Q: What is the starting design, and how does it sit on its target?

A: It is a 63-residue minibinder against a DUF2877 domain-containing protein from Budviciaceae.

Target: MQQNRIRFSPLATSQHISLIDGEVKCHSIYSKAINLVLANGQLLTLQHGVQAMSPFGMVLQQDDFCYLADSLLIDQVGTIQQQQIILDDMQIDCAERRLSLKAELTGTINGQNLQQAMIQHNGCCGLYGDLAGLVSSRLNDELLALQQGFVRWLSGESVSWQSFVGKGPGLTPSMDDTLVGMLLTAYSDRRLSHRLKQLSFFSQEEHQRLELLTTIVSVNYLSYAARGIFATPSLRLSRAMVGNSQHKMMMSVSQLLTSGHHSGADTLLGVWLGYLAINDYFSQAA

Starting binder: MKRAKDDDITVVKTDDGYRVYPKKNEDEGPLPIYTDEDGDKYVYIKETDVWLYLDELYGYIED

The two are predicted to dock like this:
Amino acid sequence: MQQNRIRFSPLATSQHISLIDGEVKCHSIYSKAINLVLANGQLLTLQHGVQAMSPFGMVLQQDDFCYLADSLLIDQVGTIQQQQIILDDMQIDCAERRLSLKAELTGTINGQNLQQAMIQHNGCCGLYGDLAGLVSSRLNDELLALQQGFVRWLSGESVSWQSFVGKGPGLTPSMDDTLVGMLLTAYSDRRLSHRLKQLSFFSQEEHQRLELLTTIVSVNYLSYAARGIFATPSLRLSRAMVGNSQHKMMMSVSQLLTSGHHSGADTLLGVWLGYLAINDYFSQAA
Amino acid sequence: MKRAKDDDITVVKTDDGYRVYPKKNEDEGPLPIYTDEDGDKYVYIKETDVWLYLDELYGYIED
């Protein structure tokens, strides 16, 4: 039979993608991303661009991405076989270049630089308004409950996040982005490296139910964040937070704020709440 | 519906480093490379307000 498929070789592939044989379906098509859903419900994102790689991403050169975006239809079904994605006459291989998107726990968070950057670059959160105001004021009751829940989780308690998951506007609801941000801060602090290995953010049952609580896109970001794996703009902030460069902190915060309408600000709120929770956790241990 | 303007650049890896070209103004040559206080190199993409650190490039083409 024929081998006349149009072959696409990605420039880079996330190390964290597991291409499970079976059905694949085109879920959504955007100017920089095509989301595919695998048989197990996991996302695989075809993307182009020189930055902003997702934990479940494959980066294509622009001409290849544009061809795929013009040729694919939402709900179109294909097959994954032996690490190859087959959609009609098109075949997408895995890149030889595999990239780790796992956060490194290399220092302690520079809270003053973080707070100053959030005040100066001020974004608008989807549920709670002005980021600069939030990081300069006392937490409202809901945000305090979230921050205190994170302290309890760090202390080893089993905490349910169901009342927070899925809340807010957007394809990644605001509170999901905030939870990702809290996890990012925890996975940046070297003092927590042993502790985090002993903890599970979602119970096994809760993890299985995430699809009932929020969008498929958020489920995937939350699932990776719970394992310390984040998109590259978040990893850039992670490195800046434990460094001494005010410039890098300012730039990392500014860049995150360009993400979505509220997603960047919602993530940064989570980073701040995570910072506060980590401080409380270590203050209690003293 | 978010429009990403940073896809208007071309990144080229050469033997002596990276060159970043704005696609809309490629005749103007590569974007300037800046160095921060830690010695890390980046370019600034004005159209999207994005700082691109050269050691974080994940998608590029060979020249």
């Amino acid at each position: 039979m024929q081998q006349n498929r149009i072959r696409f070789s990605p420039l880079a592939t996330s190390q964290h993608i597991s291409l499970i044989d079976g059905e694949v379906k085109c879920h959504s098509i955007y100017s920089k991303a095509i989301n595919l859903v695998l048989a197990n419900g996991q996302l695989l994102t075809l993307q182009h661009g020189v930055q902003a790689m997702s934990p479940f991403g494959m980066v294509l050169q622009q001409d290849d991405f544009c061809y795929l975006a013009d040729s694919l239809l939402i709900d179109q079904v294909g097959t994954i076989q032996q690490q190859q994605i087959i959609l009609d006459d098109m075949q997408i291989d895995c890149a030889e270049r595999r990239l780790s998107l796992k956060a490194e726990l290399t220092g302690t968070i520079n809270g003053q630089n973080l707070q100053q950057a959030m005040i100066q670059h001020n974004g608008c959160c989807g549920l709670y308004g002005d980021l600069a105001g939030l990081v300069s004021s006392r937490l409202n009751d809901e945000l305090l409950a979230l921050q205190q829940g994170f302290v309890r989780w760090l202390s080893g308690e089993s905490v349910s996040w169901q009342s927070f998951v899925g809340k807010g506007p957007g394809l990644t609801p605001s509170m999901d982005d905030t939870l990702v941000g809290m996890l990012l801060t925890a996975y940046s602090d070297r003092r927590l490296s042993h502790r985090l290995k002993q903890l599970s953010f979602f119970s096994q049952e809760e993890h299985q139910r995430l699809e009932l609580l929020t969008t498929i896109v958020s489920v995937n970001y939350l699932s990776y964040a719970a394992r310390g794996i984040f998109a590259t703009p978040s990893l850039r902030l992670s490195r800046a937070m434990v460094g001494n460069s005010q410039h890098k902190m300012m730039m990392s915060v500014s860049q995150l704020l360009t993400s979505g309408h509220h997603s960047g600000a919602d993530t940064l709120l989570g980073v701040w709440l995570g910072y506060l929770a980590i401080n409380d956790y270590f203050s209690q241990a003293a | 519906m978010k429009r990403a303007k940073d896809d208007d650049i071309t990144v080229v890896k050469t033997d002596d480093g990276y060159r970043v070209y704005p696609k809309k103004n490629e005749d103007e040559g590569p974007l300037p490379i800046y160095t921060d206080e830690d010695g890390d190199k980046y370019v600034y993409i004005k159209e999207t307000d994005v700082w691109l650190y050269l050691d974080e490039l994940y998608g590029y083409i060979e020249d």

All structures and binding outcomes here are computed predictions, not measurements. Binder Ile9, Val11 and Leu52 lie against target Val50, while binder Trp51 and Tyr53 rest on target Met251. Binder Asp36, Asp38 and Asp40 pair with target Lys248, and binder Glu56 with target Arg236 and Arg239. This design is the first reference.

Q: How does the variant with p.Ala4Asn, p.Pro32Ala, p.Leu52Lys and p.Asp55Pro fare against it?

A: It is predicted to fare worse, with no reliable placement. Only binder Leu52 had steady contacts, with target Val50 and Gln51. Lysine may suit that partly greasy spot poorly, and proline could disturb the binder's helix, but neither is tested alone.

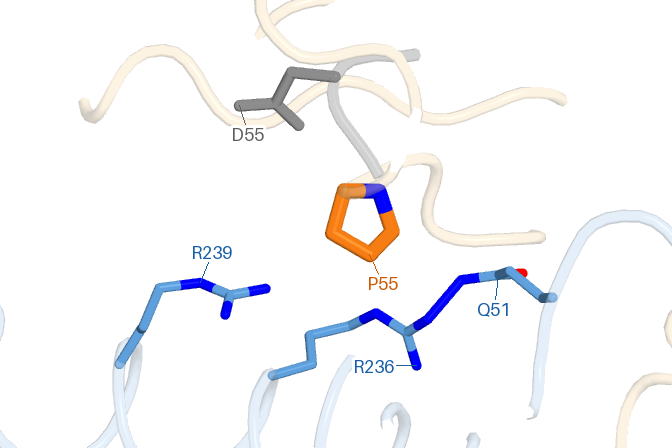
p.Asp55Pro overlaid on the earlier pose near target Gln51, Arg236 and Arg239, with the old side chain gray, the new orange and target residues blue. In every panel, a dashed line is a polar contact in that particular model; only those that persist from model to model count as bonds in the text.

Q: Is binding worse after p.Lys5Leu, p.Leu52Ile and p.Gly59Ala?

A: No, it is predicted to be far better, and this becomes the reference. Binder Leu5 packs against target Val50, where lysine made no lasting contact. Binder Ile52 keeps only target Gln51, and binder Ala59 forms a backbone hydrogen bond to target Arg97, which glycine merely grazed. Added nonpolar contact and a firmer helix may help, but the whole pose shifts, so credit is shared.

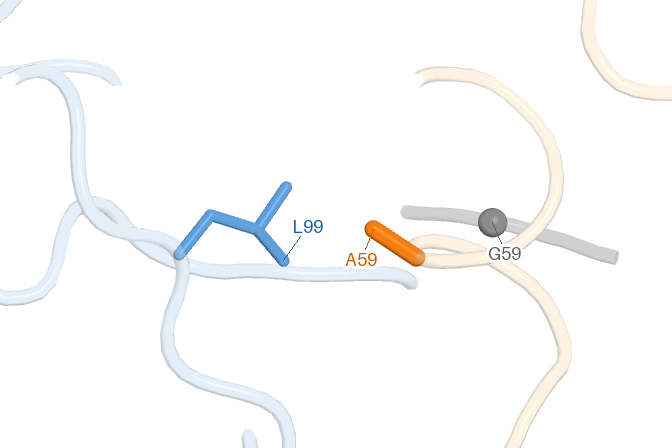
p.Gly59Ala near target Leu99, with the old binder overlaid on the new pose.

Q: True or false: p.Asp7Glu, p.Lys23Ala, p.Tyr53Met and p.Tyr60Ile together alter binding very little.

A: True, in the prediction, so the reference stays. Binder position 7 loses its salt bridge to target Lys32, and position 23 its hydrogen bond to target Gln62. Binder Met53 trades target Arg239 and Lys248 for Arg236 and Met251. Binder Ile60 still packs on target Ala12 and Val50 and bonds to Arg97 through its backbone. Gains and losses may cancel.

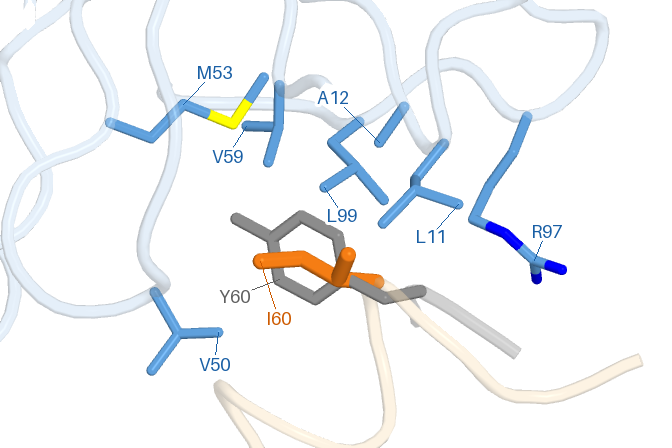
p.Tyr60Ile among target Leu11, Ala12, Val50, Arg97 and Leu99.

Q: Is p.Tyr58Phe with p.Ala59Gly a gain or a loss?

A: A large predicted loss, leaving the pose uncertain. Binder Tyr58 has no steady contact in the reference, while Ala59 bonds to target Arg97 through its backbone. Glycine could make that bond too, so its flexibility may be the trouble, though the lost tyrosine hydroxyl could also matter.

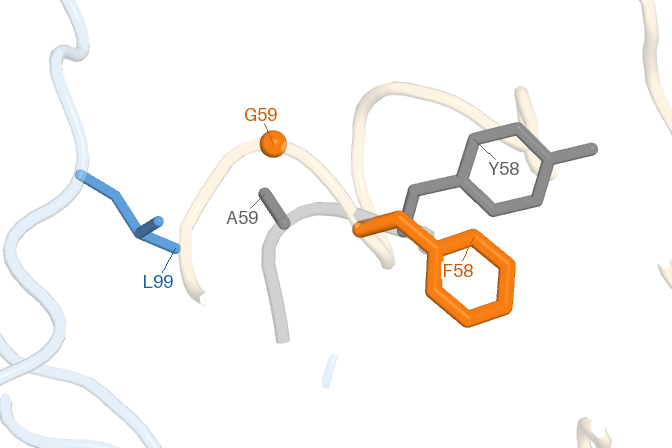
p.Tyr58Phe and p.Ala59Gly overlaid on the earlier pose near target Leu99.

Q: How do p.Asp40Phe, p.Tyr42Val and p.Tyr53Phe fare?

A: Far worse, by prediction, with no dependable pose. Binder Asp40 formed salt bridges with target Arg239 and Lys248, which phenylalanine cannot do. Binder Tyr42 only brushed target His247, and binder Tyr53 hydrogen-bonded to target Lys248. The missing charge is a plausible cause.

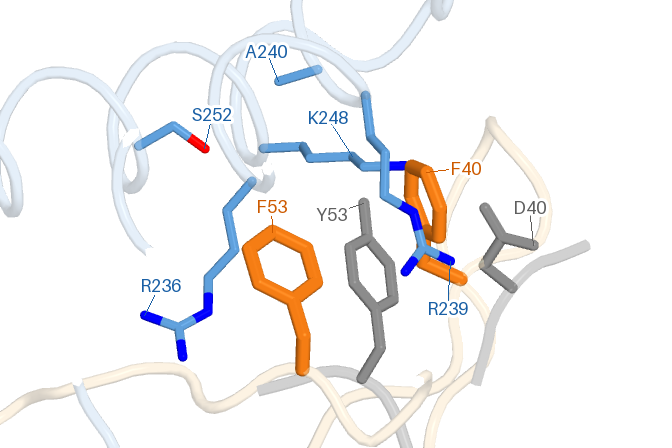
p.Tyr53Phe and p.Asp40Phe overlaid on the earlier pose near target Arg236, Arg239 and Lys248.

Q: Is binding worse after p.Asp6Asn, p.Asp49Glu, p.Ile61Leu and p.Asp63Arg?

A: Yes, it is predicted to be much worse, without a clear placement. Binder Asp6 hydrogen-bonded to target Val50 and Gln51, while binder positions 49 and 61 made only glancing contact. Binder Asp63 paired with target Arg97, so arginine there may turn attraction into repulsion.

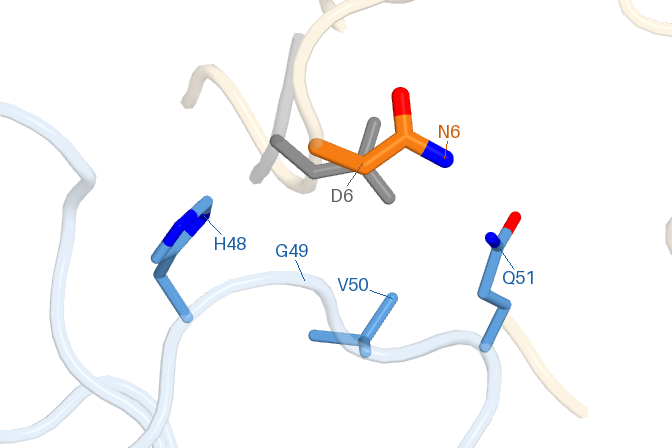
p.Asp6Asn beside target His48, Gly49, Val50 and Gln51.

Q: True or false: p.Glu37Arg, p.Ile45Ala and p.Asp63His alter binding very little.

A: False; predicted binding deteriorates sharply and no convincing pose emerges. Binder Glu37 lay against target Ser245, binder Ile45 against target Gln51, and binder Asp63 paired with target Arg97. Losing two acids and adding arginine probably suits this basic surface badly, and alanine offers less packing.

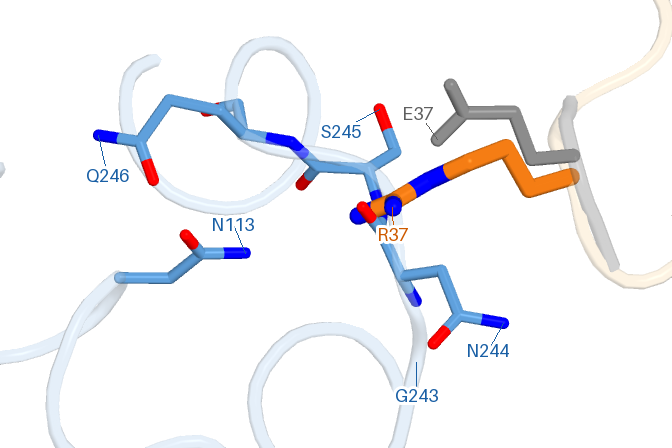
p.Glu37Arg overlaid on the earlier pose near target Gly243, Asn244 and Ser245.

Q: Are p.Tyr44Glu, p.Val50Ile, p.Tyr53Phe and p.Ile61Val a gain or a loss?

A: A predicted gain, giving a new reference. Binder Phe53 gives up the hydrogen bond to target Lys248 but packs against Arg236 as well as Arg239 and Lys248; such long side chains can lie along an aromatic ring. Binder Ile50 moves from target Gln255 to Gln51, binder Glu44 only skims target Met251, where tyrosine packed, and binder Val61 remains peripheral. Binder residues 36 to 38 gain packing on target Asn244 and Ser245. Phe53 also appeared alongside p.Asp40Phe, so it seems unlikely to explain that loss alone.

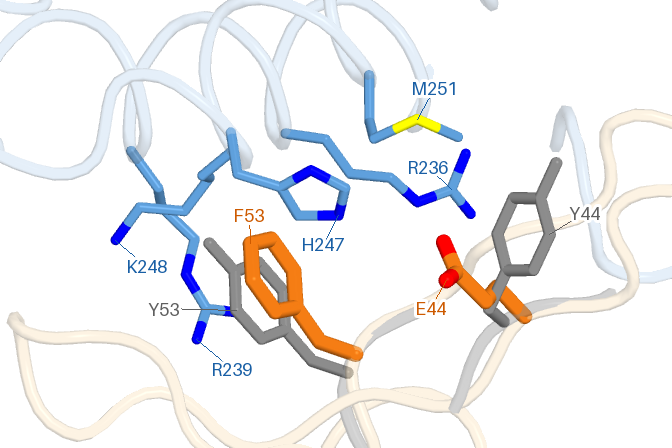
p.Tyr53Phe and p.Tyr44Glu near target Arg236, Arg239, Lys248 and Met251.

Q: How does p.Leu5Ile with p.Asp40Gln fare?

A: Far worse in the prediction, with no trustworthy pose. Binder Leu5 packed on target Val50, and isoleucine may fit differently. Neutral glutamine cannot keep binder Asp40's salt bridges to target Arg239 and Lys248, which again suggests that charge matters.

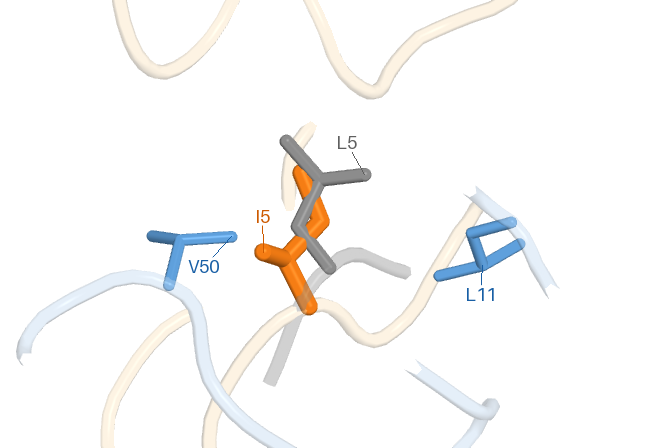
p.Leu5Ile beside target Leu11 and Val50.

Q: Is binding worse after p.Glu44Gln, p.Asp49Asn and p.Phe53Tyr?

A: Yes, far worse as modelled. Binder Tyr53 touches the same target residues as phenylalanine, and binder positions 44 and 49 make little contact before or after. Binder residues 36 to 38 lose packing on target Asn244 and Ser245. Reduced negative charge may contribute, but the local contacts hardly explain so large a drop.

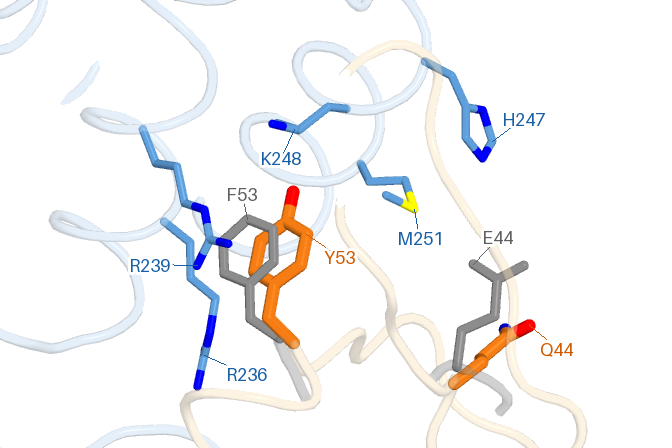
p.Phe53Tyr and p.Glu44Gln near target Arg236, Arg239, His247 and Lys248.

Q: True or false: p.Asp38Asn with p.Glu62Lys alters binding very little.

A: False; predicted binding falls steeply and the placement becomes unreliable. Binder Asp38 accepted hydrogen bonds from the backbone of target Asn244 and Ser245 and paired with Lys248; asparagine keeps the shape without the charge. Binder Glu62 bonded through its backbone to target Arg97, which could repel a lysine.

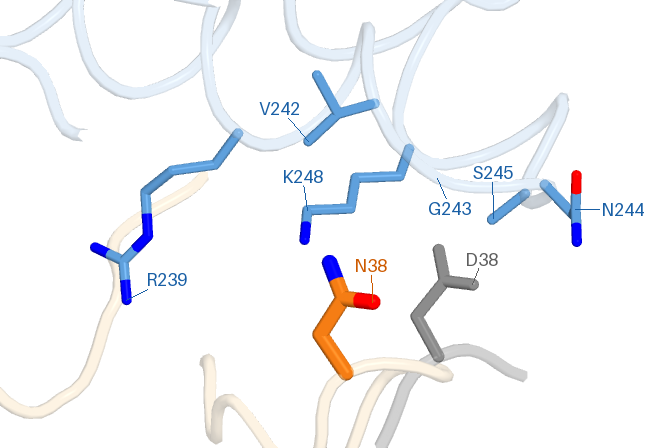
p.Asp38Asn beside target Gly243, Asn244, Ser245 and Lys248.

Q: Is p.Ala4Tyr with p.Val61Gln a gain or a loss?

A: A large predicted loss, with no settled pose. Binder Ala4 only grazed target Leu11, and binder Val61 target Arg97. Larger side chains might crowd these edges, but the contacts do not explain the result.

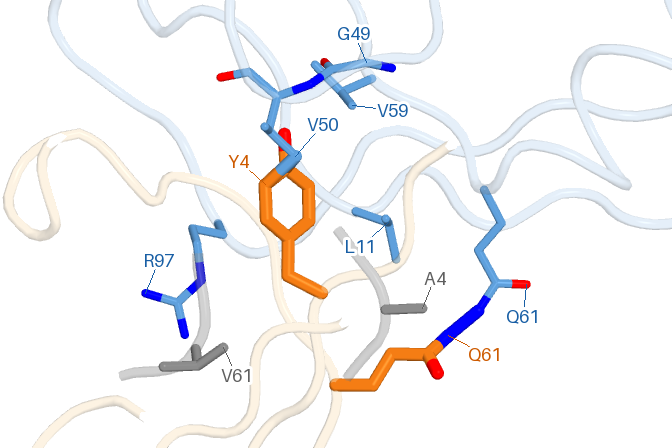
p.Ala4Tyr and p.Val61Gln near target Leu11, Val50 and Arg97.

Q: How does p.Asp38Glu with p.Asp40Asn fare?

A: Far worse, the prediction says, and the pose is in doubt. Glutamate keeps binder Asp38's charge but may be too long for the target loop at Asn244 and Ser245. Asparagine removes the charge that binder Asp40 offered target Arg239 and Lys248. Either could be responsible.

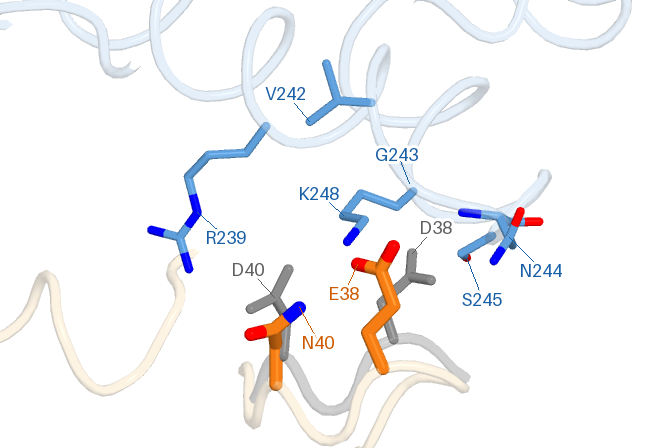
p.Asp38Glu and p.Asp40Asn overlaid on the earlier pose near target Arg239, Asn244, Ser245 and Lys248.

Q: Is binding worse after p.Asp6Ile and p.Asp27Ser?

A: No, it is predicted to be better, and this becomes the reference. Binder Ile6 gives up aspartate's hydrogen bond to the backbone of target Val50 and packs across Leu11, Gly49 and Val50, a largely nonpolar patch. Binder Asp7 gains hydrogen bonds to target His48 and Gly49. Binder position 27 has no steady contact either way, so Ile6 is the likelier contributor.

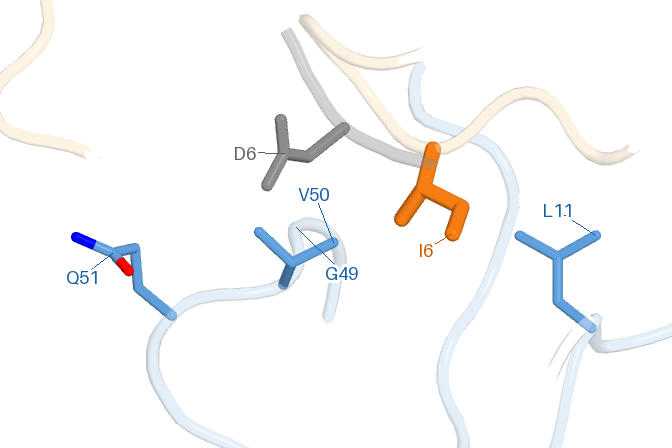
p.Asp6Ile beside target Leu11, Gly49, Val50 and Gln51.

Q: True or false: p.Leu57Val with p.Glu62Gln alters binding very little.

A: False; predicted binding drops heavily, with no reliable pose. Binder Leu57 packed against target Val50, which the shorter valine may not reach. Binder Glu62 bonded to target Arg97 through its backbone, though its charge may also have helped.

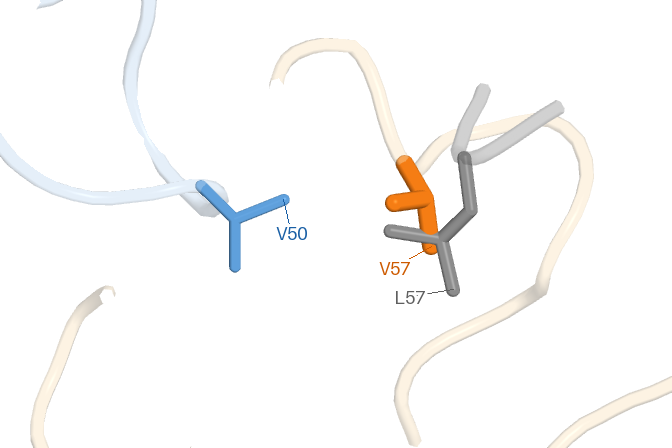
p.Leu57Val beside target Val50.

Q: Are p.Asp7Trp, p.Ile52Val, p.Phe53Gln and p.Asp55Val a gain or a loss?

A: A large predicted loss, and the placement is uncertain. Bulky tryptophan replaces binder Asp7, which hydrogen-bonded to target His48 and Gly49. Valine shortens binder Ile52 against target Val50 and Arg236, glutamine removes binder Phe53's ring, and binder Asp55's salt bridge to target Arg239 becomes impossible. Several contacts probably suffer together.

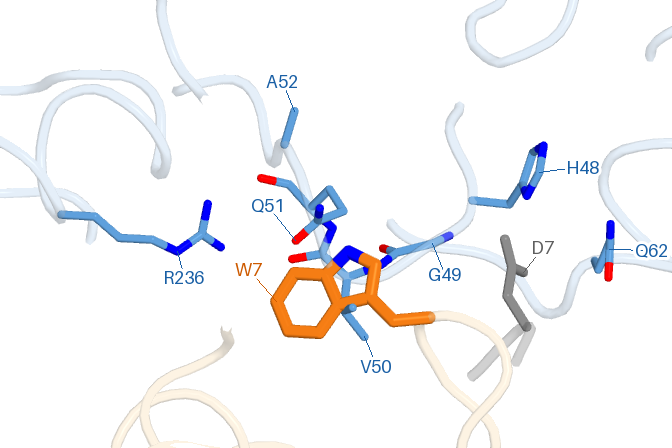
p.Asp7Trp overlaid on the earlier pose near target His48, Gly49 and Gln62.

Q: Which design is best overall?

A: The reference that gained p.Asp6Ile and p.Asp27Ser. It also carries p.Lys5Leu, p.Tyr44Glu, p.Val50Ile, p.Leu52Ile, p.Tyr53Phe, p.Gly59Ala and p.Ile61Val. It is predicted to bind far better than the start, with a confidently modelled interface.

Final binder: MKRALIDDITVVKTDDGYRVYPKKNESEGPLPIYTDEDGDKYVEIKETDIWIFLDELYAYVED

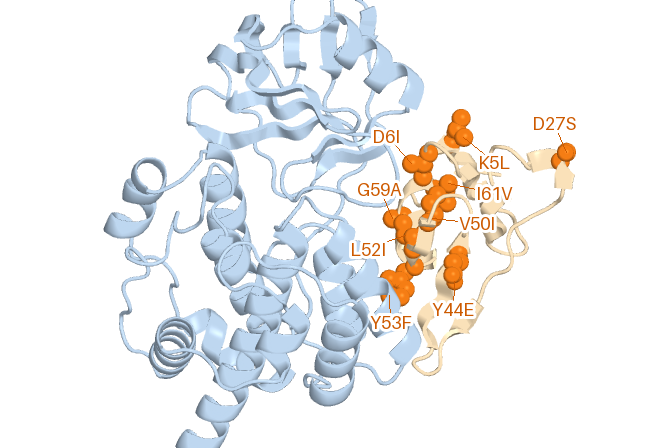
The final complex, with the target pale blue, the binder pale orange and side chains that differ from the start as orange spheres.

Q: What does this target want from a binder?

A: The predictions favor acids facing its basic patch: binder Asp36, Asp38 and Asp40 around target Lys248, and binder Asp55 and Glu56 at target Arg239 and Arg236. Binder Trp51 and Phe53 lay aromatic rings against the same patch.

Around target Leu11 and Val50, they favor nonpolar side chains, supplied by binder Ile6, Ile9, Ile52, Leu57 and Tyr60. Binder Asp7 adds hydrogen bonds to target His48 and Gly49, while binder Ala59, Tyr60 and Glu62 hold target Arg97 through their backbones.

They disfavor replacing binder Asp38 or Asp40, adding positive charge near target Arg97 or Lys248, shrinking the nonpolar contacts, and putting proline or glycine in the binder's helix. Because every variant combines changes, each single-position preference remains an inference.